Q: The target is the bacterial small ribosomal subunit protein uS17, and the binder is an antibody Fv.

Target sequence: MATTTTTNTEDKVKPKREEMGIVLSNKMQKTIVVKLDRRIRHAKYGKFITKTKKVKAHDEENTAAIGDLVLLVATKPLSKDKRYALKTVVRKASGV

Starting binder: VH: QVQLVQSGGEVKKPGASVKVSCKASGYTDDFYGFSWVRQAPGQGLEWMGWINAKIDLAKYAQKVQGRVSMTIDTHTSTANMELRSLRSDDTAVYYCAKYVDGIDSSGRPTFKPVWGQGTTVTVSS VL: DVVMTQSPLSLPVTLGQPASISCRSSQSLLLSNGNTELSWFQQRPGQSPRRLIYKVSNRDSGVPDRFSGSGSGTDFTLKISRVEAEDVGVYYCMQESHDPVTFGGGTKVEIK

Predicted structure:
Amino acid sequence: MATTTTTNTEDKVKPKREEMGIVLSNKMQKTIVVKLDRRIRHAKYGKFITKTKKVKAHDEENTAAIGDLVLLVATKPLSKDKRYALKTVVRKASGV
Amino acid sequence: QVQLVQSGGEVKKPGASVKVSCKASGYTDDFYGFSWVRQAPGQGLEWMGWINAKIDLAKYAQKVQGRVSMTIDTHTSTANMELRSLRSDDTAVYYCAKYVDGIDSSGRPTFKPVWGQGTTVTVSS
Amino acid sequence: DVVMTQSPLSLPVTLGQPASISCRSSQSLLLSNGNTELSWFQQRPGQSPRRLIYKVSNRDSGVPDRFSGSGSGTDFTLKISRVEAEDVGVYYCMQESHDPVTFGGGTKVEIK
Repeated sequence: MATTTTTNTEDKVKPKREEMGIVLSNKMQKTIVVKLDRRIRHAKYGKFITKTKKVKAHDEENTAAIGDLVLLVATKPLSKDKRYALKTVVRKASGV
Repeated sequence: QVQLVQSGGEVKKPGASVKVSCKASGYTDDFYGFSWVRQAPGQGLEWMGWINAKIDLAKYAQKVQGRVSMTIDTHTSTANMELRSLRSDDTAVYYCAKYVDGIDSSGRPTFKPVWGQGTTVTVSS
Repeated sequence: DVVMTQSPLSLPVTLGQPASISCRSSQSLLLSNGNTELSWFQQRPGQSPRRLIYKVSNRDSGVPDRFSGSGSGTDFTLKISRVEAEDVGVYYCMQESHDPVTFGGGTKVEIK
């Protein structure tokens, strides 16, 4: 059996999907609930519509607050329903 | 560019209510979130709260909790703040503010706060 | 709430000379993700506040490079390298690392 270590020398890993949304809840430890908007094409009318979605994201340091605009990155599932991690807080809720 | 235009000044008696409006002109991108800050005569800035229509949520500073209501009419791009049971120490200039959402030349989000011109509310008997 | 203490309260300066404004927070503004949400605002006489600096040291677009911010933890400074007549006004620090948002009491800059 070859003891081949999986190489990580590929410099161009495909970018993980990033999503922006607004934090709805930060009550759970290391977990935020984020409201995402997705624009999807309506199959019948051919126009774009907005479809909302709530996702859980990992916030290791509990840094995001309700109302913050955040950038999430897709990850491997961290739990049954956590598939995103907090990348950054783009805009604080205060708006000032 | 985006401007926030506020309603005119008002004189009120203690116990009354006041409603201050804030209309975003020239704005087409993001009209979901507004903050309100007030400034008593000769004093500093005091954050009052924010509202975000995208998540249907408002948060208010504890000092005004129970007396303040904030709403957004997304059709008219207008935020409203109502302060009830007015007291003389509510005399202040009331400002609305929001981030203006944009994109830099590399396609990344940029955000700069824009403030309204202020609305003077005077509470006197 | 995080208390933001500014000094001096009043700062008379000579045109063309430097000015330095201090802001101290009652607790660290450094977040575990490495961010520090400390901003500086300018309010010219009769005008609305205008943000100059965000995240300690980043100038907003259109802010002259004579304005600079520095500091960490609980101690922060706004510097104006060469004061101009248009710099008259009140300067506020503000933190949003912790809820709720809080402002410093202000520093009035005036030409002597």

A: All the structures and effects discussed here come from a structural model, so they are plausible predictions that no experiment has checked.

Q: Numbering sequentially along the heavy chain (HC) and light chain (LC), what does HC F111W do?

A: It is predicted to be deleterious, so the starting design stays the running best. HC F111, in CDR-H3, rests against target L69, V90 and R91, while tryptophan keeps only V90. The larger ring probably cannot settle into the space that phenylalanine fills.

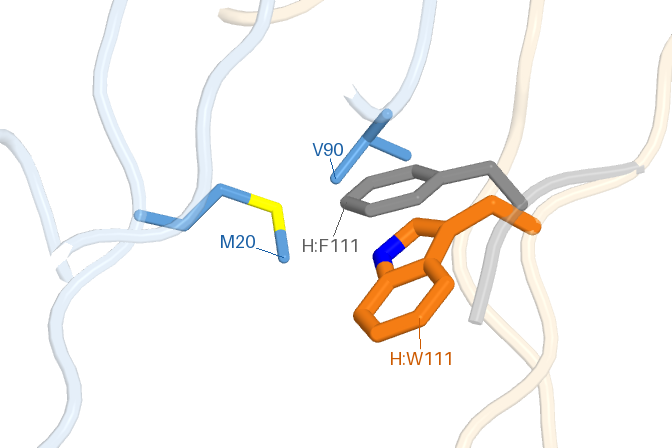
HC F111W near target M20 and V90, with the old side chain in gray, the new one in orange and target residues in blue. These views use one predicted model apiece and draw its polar contacts as dashes; the discussion ignores those that don't recur across predictions.

Q: How about HC L57V, LC N33E and LC K55W together?

A: This design is inferior by the score and is dropped. Beforehand, HC L57 in CDR-H2 grazes target I66, LC N33 in CDR-L1 grazes target T63, and LC K55 in CDR-L2 has no consistent contact. Afterward the model cannot place the binder reliably. The old contacts are too slight to explain that, and no single swap can be blamed.

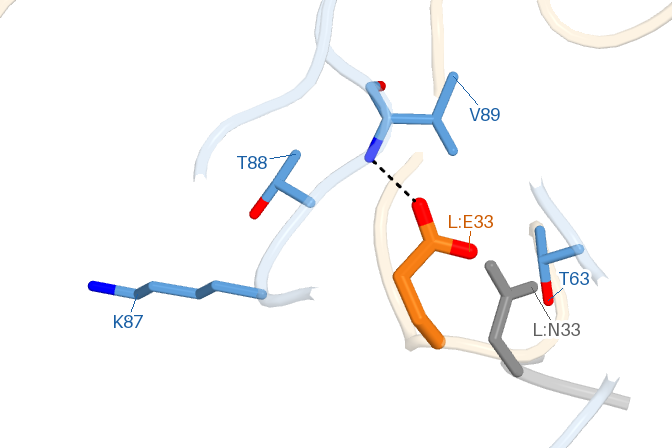
LC N33E with target T63, K87, T88 and V89.

Q: What comes of combining HC S35I, HC F111D and LC S32T?

A: The combination is predicted to be strongly deleterious, with no dependable pose, and is discarded. In the running best, HC S35 in CDR-H1 hydrogen-bonds to the backbone of target S94, HC F111 covers target L69, V90 and R91, and LC S32 in CDR-L1 lies against target E61. Isoleucine has no hydroxyl for that bond, and aspartate brings a charge to a largely greasy patch. Either could be costly, but the effects cannot be separated.

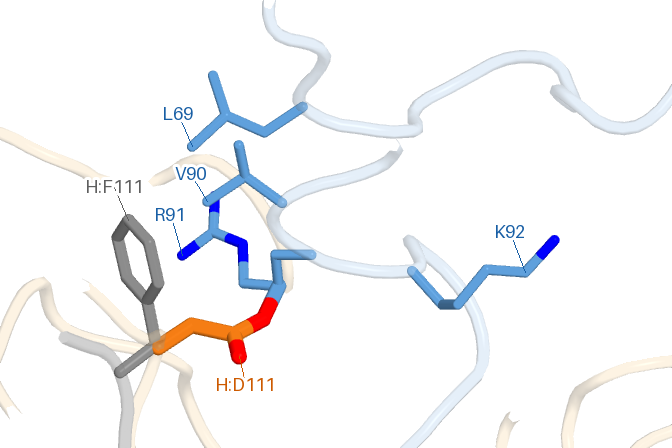
HC F111D with target L69, V90, R91 and K92.

Q: And HC L57E with HC Y99L and LC E96A?

A: By the score, that design is far inferior, and the running best stands. HC L57 starts with a light touch on target I66, and HC Y99 in CDR-H3 leans on target R91 and G95. LC E96 in CDR-L3 lies along target K92 and hydrogen-bonds to target S94. With no trustworthy new pose, the cause is open, though a charge beside target I66 and the loss of that hydrogen bond are both candidates.

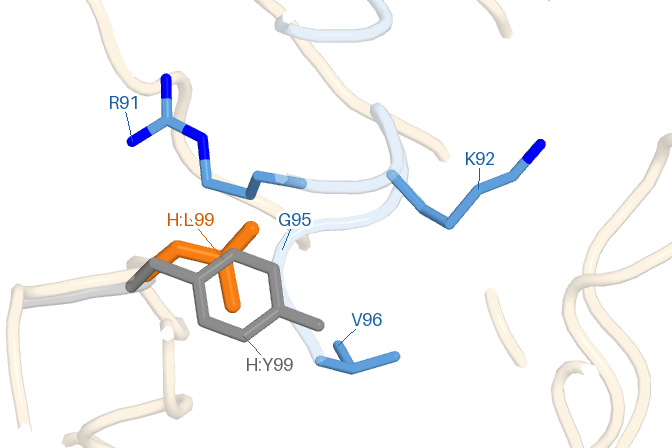
HC Y99L, overlaid on the earlier pose, with target R91, K92, G95 and V96.

Q: What happens with HC G33L?

A: The swap is predicted to be beneficial, and this design becomes the running best. Glycine at this CDR-H1 position makes no lasting contact, whereas leucine just reaches target R91 and A93. Nearby, HC Y32 gains a hydrogen bond to target R91, and HC S35 now meets target G95. Leucine's own contacts are light, so it may help mainly by steadying the loop and positioning its neighbors.

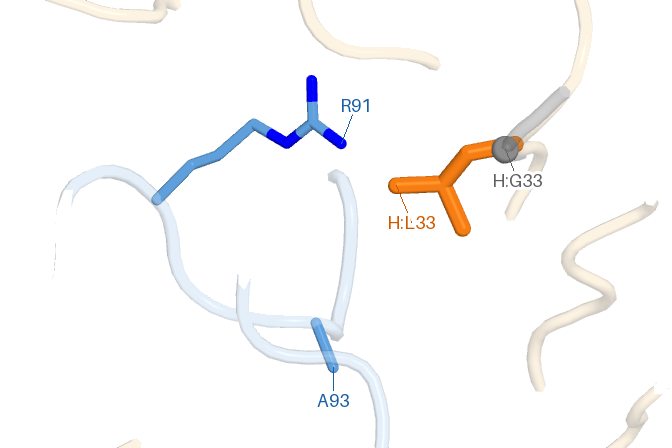
HC G33L with target R91 and A93.

Q: How does LC E96S fare?

A: It is predicted to be neutral and is not kept. Glutamate lies against target K92 and hydrogen-bonds to target S94, while the shorter serine only brushes them. Elsewhere, framework residue HC W115 gains contact with target V96. The glutamate's hydrogen bond appears dispensable in this design.

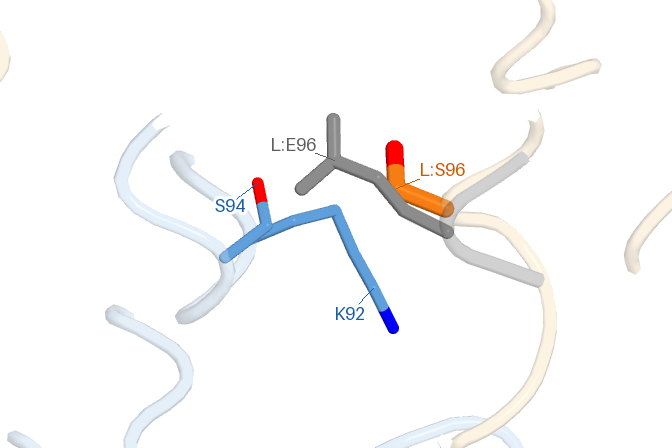
LC E96S with target K92 and S94.

Q: What about HC Y99S?

A: This design is superior by the score and takes over as the running best. Tyrosine contacts target R91 and G95, and serine keeps only G95. However, HC L33 now presses against target R91, and LC E96 gains hydrogen bonds to the backbone of target A93 and S94, although HC S35 loses touch with target G95. Removing the bulky ring plausibly lets the target's C-terminal tail sit better between the two chains.

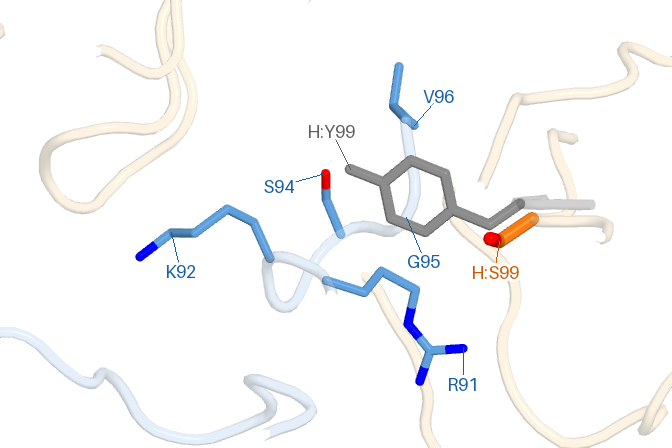
HC Y99S with target R91, K92, S94, G95 and V96.

Q: Does HC L57M change anything?

A: By the score it is level with the running best, which keeps its leucine. That leucine skims target L24 and I66, while the flexible methionine settles more fully on I66. Both are hydrophobic, and the closer contact brings no clear predicted gain.

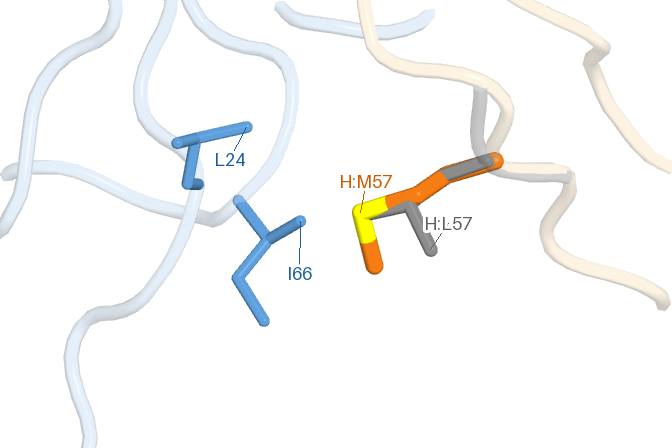
HC L57M with target L24 and I66.

Q: What is the effect of LC E37D?

A: The prediction is neutral, so the glutamate stays. Both versions of this CDR-L1 residue lie against target K92. Aspartate is shorter but keeps the negative charge, and the long, flexible lysine can probably accommodate either.

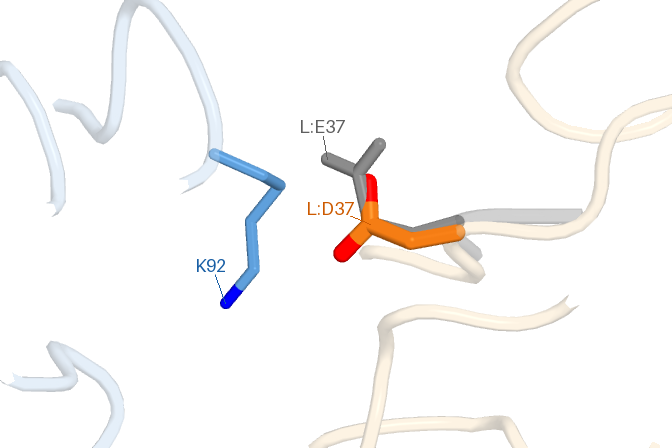
LC E37D with target K92.

Q: And HC W50R?

A: It is predicted to be severely deleterious and is rejected. HC W50, in CDR-H2, spreads across target I66, G67, A93 and S94, and with arginine the model finds no reliable arrangement. A broad, flat ring suits that surface of small and nonpolar residues. A flexible, charged side chain probably cannot replace it, especially on such a basic target.

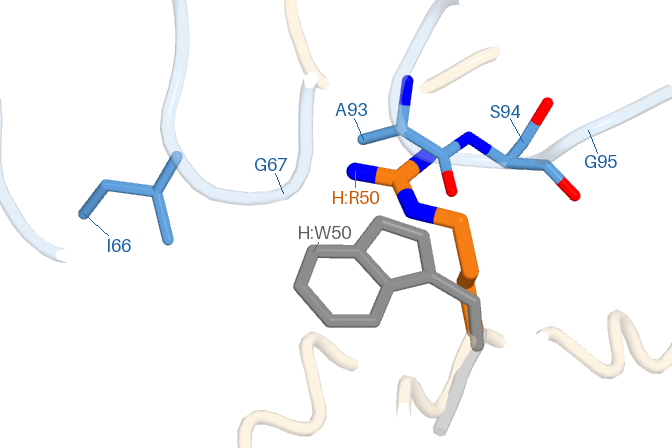
HC W50R, overlaid on the earlier pose, with target I66, G67, A93, S94 and G95.

Q: Where does LC E96Q leave the design?

A: About even by the score, so the running best is unchanged. Glutamine keeps the contact with target K92 and a hydrogen bond to target S94, but gives up the bonds to the backbone of target A93 and S94. Together with the earlier serine result, this suggests that the position does not need a negative charge.

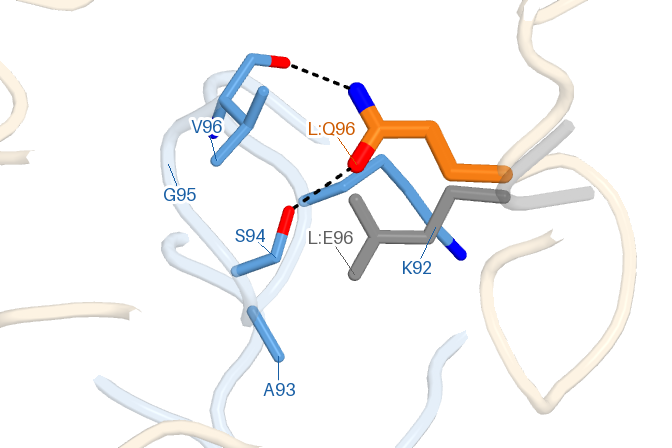
LC E96Q with target K92, A93, S94, G95 and V96.

Q: How does HC N52L turn out?

A: The design is inferior by the score and is set aside. Asparagine, in CDR-H2, lightly touches target I22, G67 and R91. Leucine makes only faint contact with target I22, V23, L24, I66 and G67, and the pose moves. HC L33 and HC L57 gain packing on target A93 and I66, respectively, but HC Y32 and HC L33 both lose target R91. HC D30 also ends up near the like-charged target D37. Those costs probably outweigh the added hydrophobic contact.

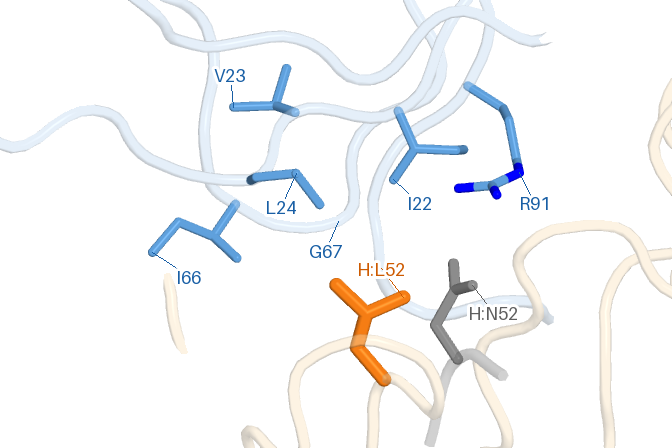
HC N52L with target I22, V23, L24, I66, G67 and R91.

Q: What does HC K112R do?

A: It is predicted to be neutral and is not carried forward. The CDR-H3 lysine only grazes target G95, and arginine has no consistent contact, though HC W115 picks up target V96. Exchanging positive side chains at a position so little involved seems to matter little.

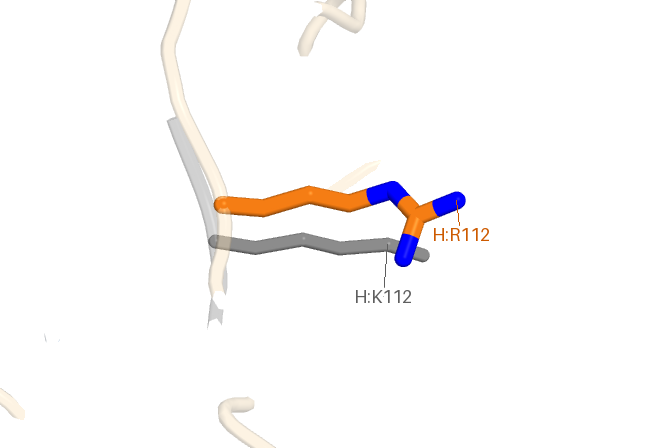
HC K112R, with no target residue close enough to be drawn.

Q: And LC D99V?

A: The score rates it neither superior nor inferior, so the aspartate remains. Both residues barely reach target A65 from CDR-L3, while HC K59 gains contact with target I66 in the variant. This position is probably too peripheral for its charge to count.

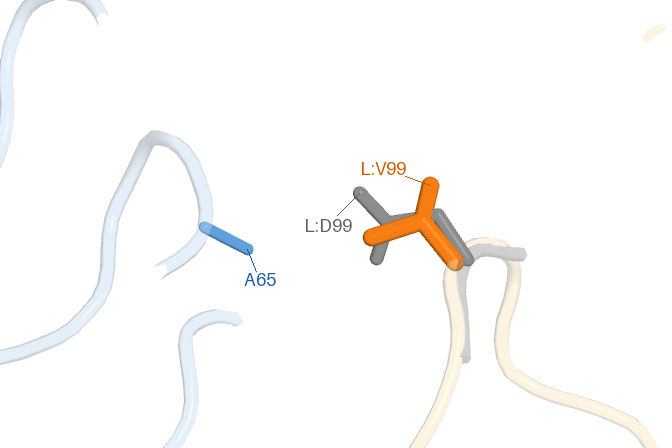
LC D99V with target A65.

Q: What about HC F34I, HC K54I and HC L57M together?

A: The set is predicted to be beneficial, and all three swaps enter the running best. HC K54, in CDR-H2, contacts target I22 and hydrogen-bonds through its backbone to target K35. Isoleucine keeps both and adds packing against target K35, D37, R39 and I40. HC M57 again rests on target I66, while HC position 34 in CDR-H1 has no regular contact before or after.

Elsewhere, HC D29 gains a salt bridge with target R41, HC Y32 gains target R39, and HC P109 gains target K44. In exchange, HC Y32 loses target I22, and HC L33 loses its packing on target R91. Removing a positive charge near these basic target residues may let the binder approach more closely. HC L57M was neutral alone, but the credit cannot be divided among the swaps.

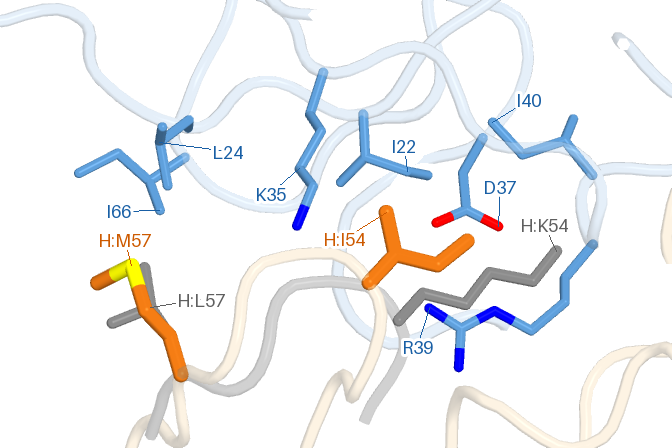
HC K54I and HC L57M with target I22, L24, K35, D37, R39, I40 and I66.

Q: How do HC D30G, HC N52G and HC P109Y fare as a group?

A: That design is far inferior by the score and is not adopted. HC D30 in CDR-H1 lies against target R41, and HC N52 skims target I22 and G67, but neither glycine holds a contact. In CDR-H3, HC P109 rests on target H42 and K44, whereas tyrosine meets target M20 and hydrogen-bonds to the backbone of target D37.

The pose shifts, bringing gains that include a salt bridge from HC D101 to target R91. But HC D29 loses its salt bridge to target R41, and HC Y32 loses both target R39 and its hydrogen bond to target R91. Adding glycines and removing a proline may loosen the loops, though no swap is isolated.

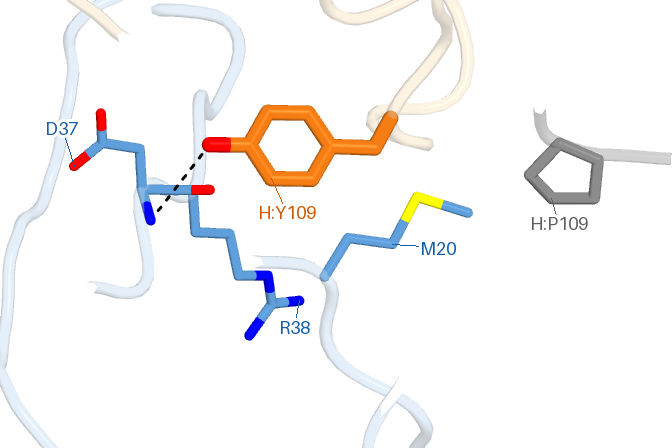
HC P109Y with target M20, D37 and R38.

Q: Which design is best overall?

A: The one carrying HC G33L, F34I, K54I, L57M and Y99S, with the LC unchanged. It is far superior to the start by the score, and its interface is predicted with confidence.

Final binder: VH: QVQLVQSGGEVKKPGASVKVSCKASGYTDDFYLISWVRQAPGQGLEWMGWINAIIDMAKYAQKVQGRVSMTIDTHTSTANMELRSLRSDDTAVYYCAKSVDGIDSSGRPTFKPVWGQGTTVTVSS VL: DVVMTQSPLSLPVTLGQPASISCRSSQSLLLSNGNTELSWFQQRPGQSPRRLIYKVSNRDSGVPDRFSGSGSGTDFTLKISRVEAEDVGVYYCMQESHDPVTFGGGTKVEIK

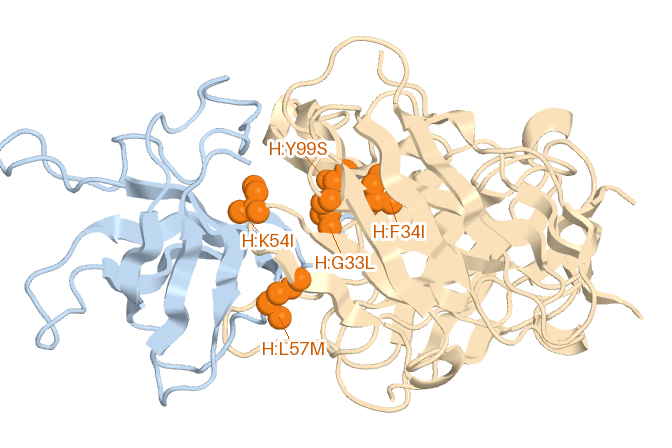
The whole final complex, with the target in pale blue, the binder in pale orange and side chains that differ from the start as orange spheres.

Q: What does this target want from a binder?

A: The predictions favor a flat aromatic at HC 50 over target I66, G67, A93 and S94, and phenylalanine at HC 111 against target L69, V90 and R91. They favor leucine over glycine at HC 33, and a small serine over tyrosine at HC 99, beside the target's tail. That tail is also held by a hydrogen bond from HC S35 to target S94, and by HC P113, LC F41 and LC M94 around target V96.

The best model sets hydrophobic side chains at HC 54, 55 and 57 against target I22, L24, I40 and I66. It meets the target's basic residues with HC D29 at R41, HC Y32 at R39 and R91, and HC P109 at K44. There is more freedom at LC 37, which accepts either acid, at LC 96, which accepts other polar side chains, and at the peripheral LC 99 and HC 112.

The predictions argue against arginine at HC 50, a larger ring at HC 111 and leucine at HC 52. They also suggest caution with swaps that shift the pose and pull HC Y32 away from target R91, even when new contacts form elsewhere.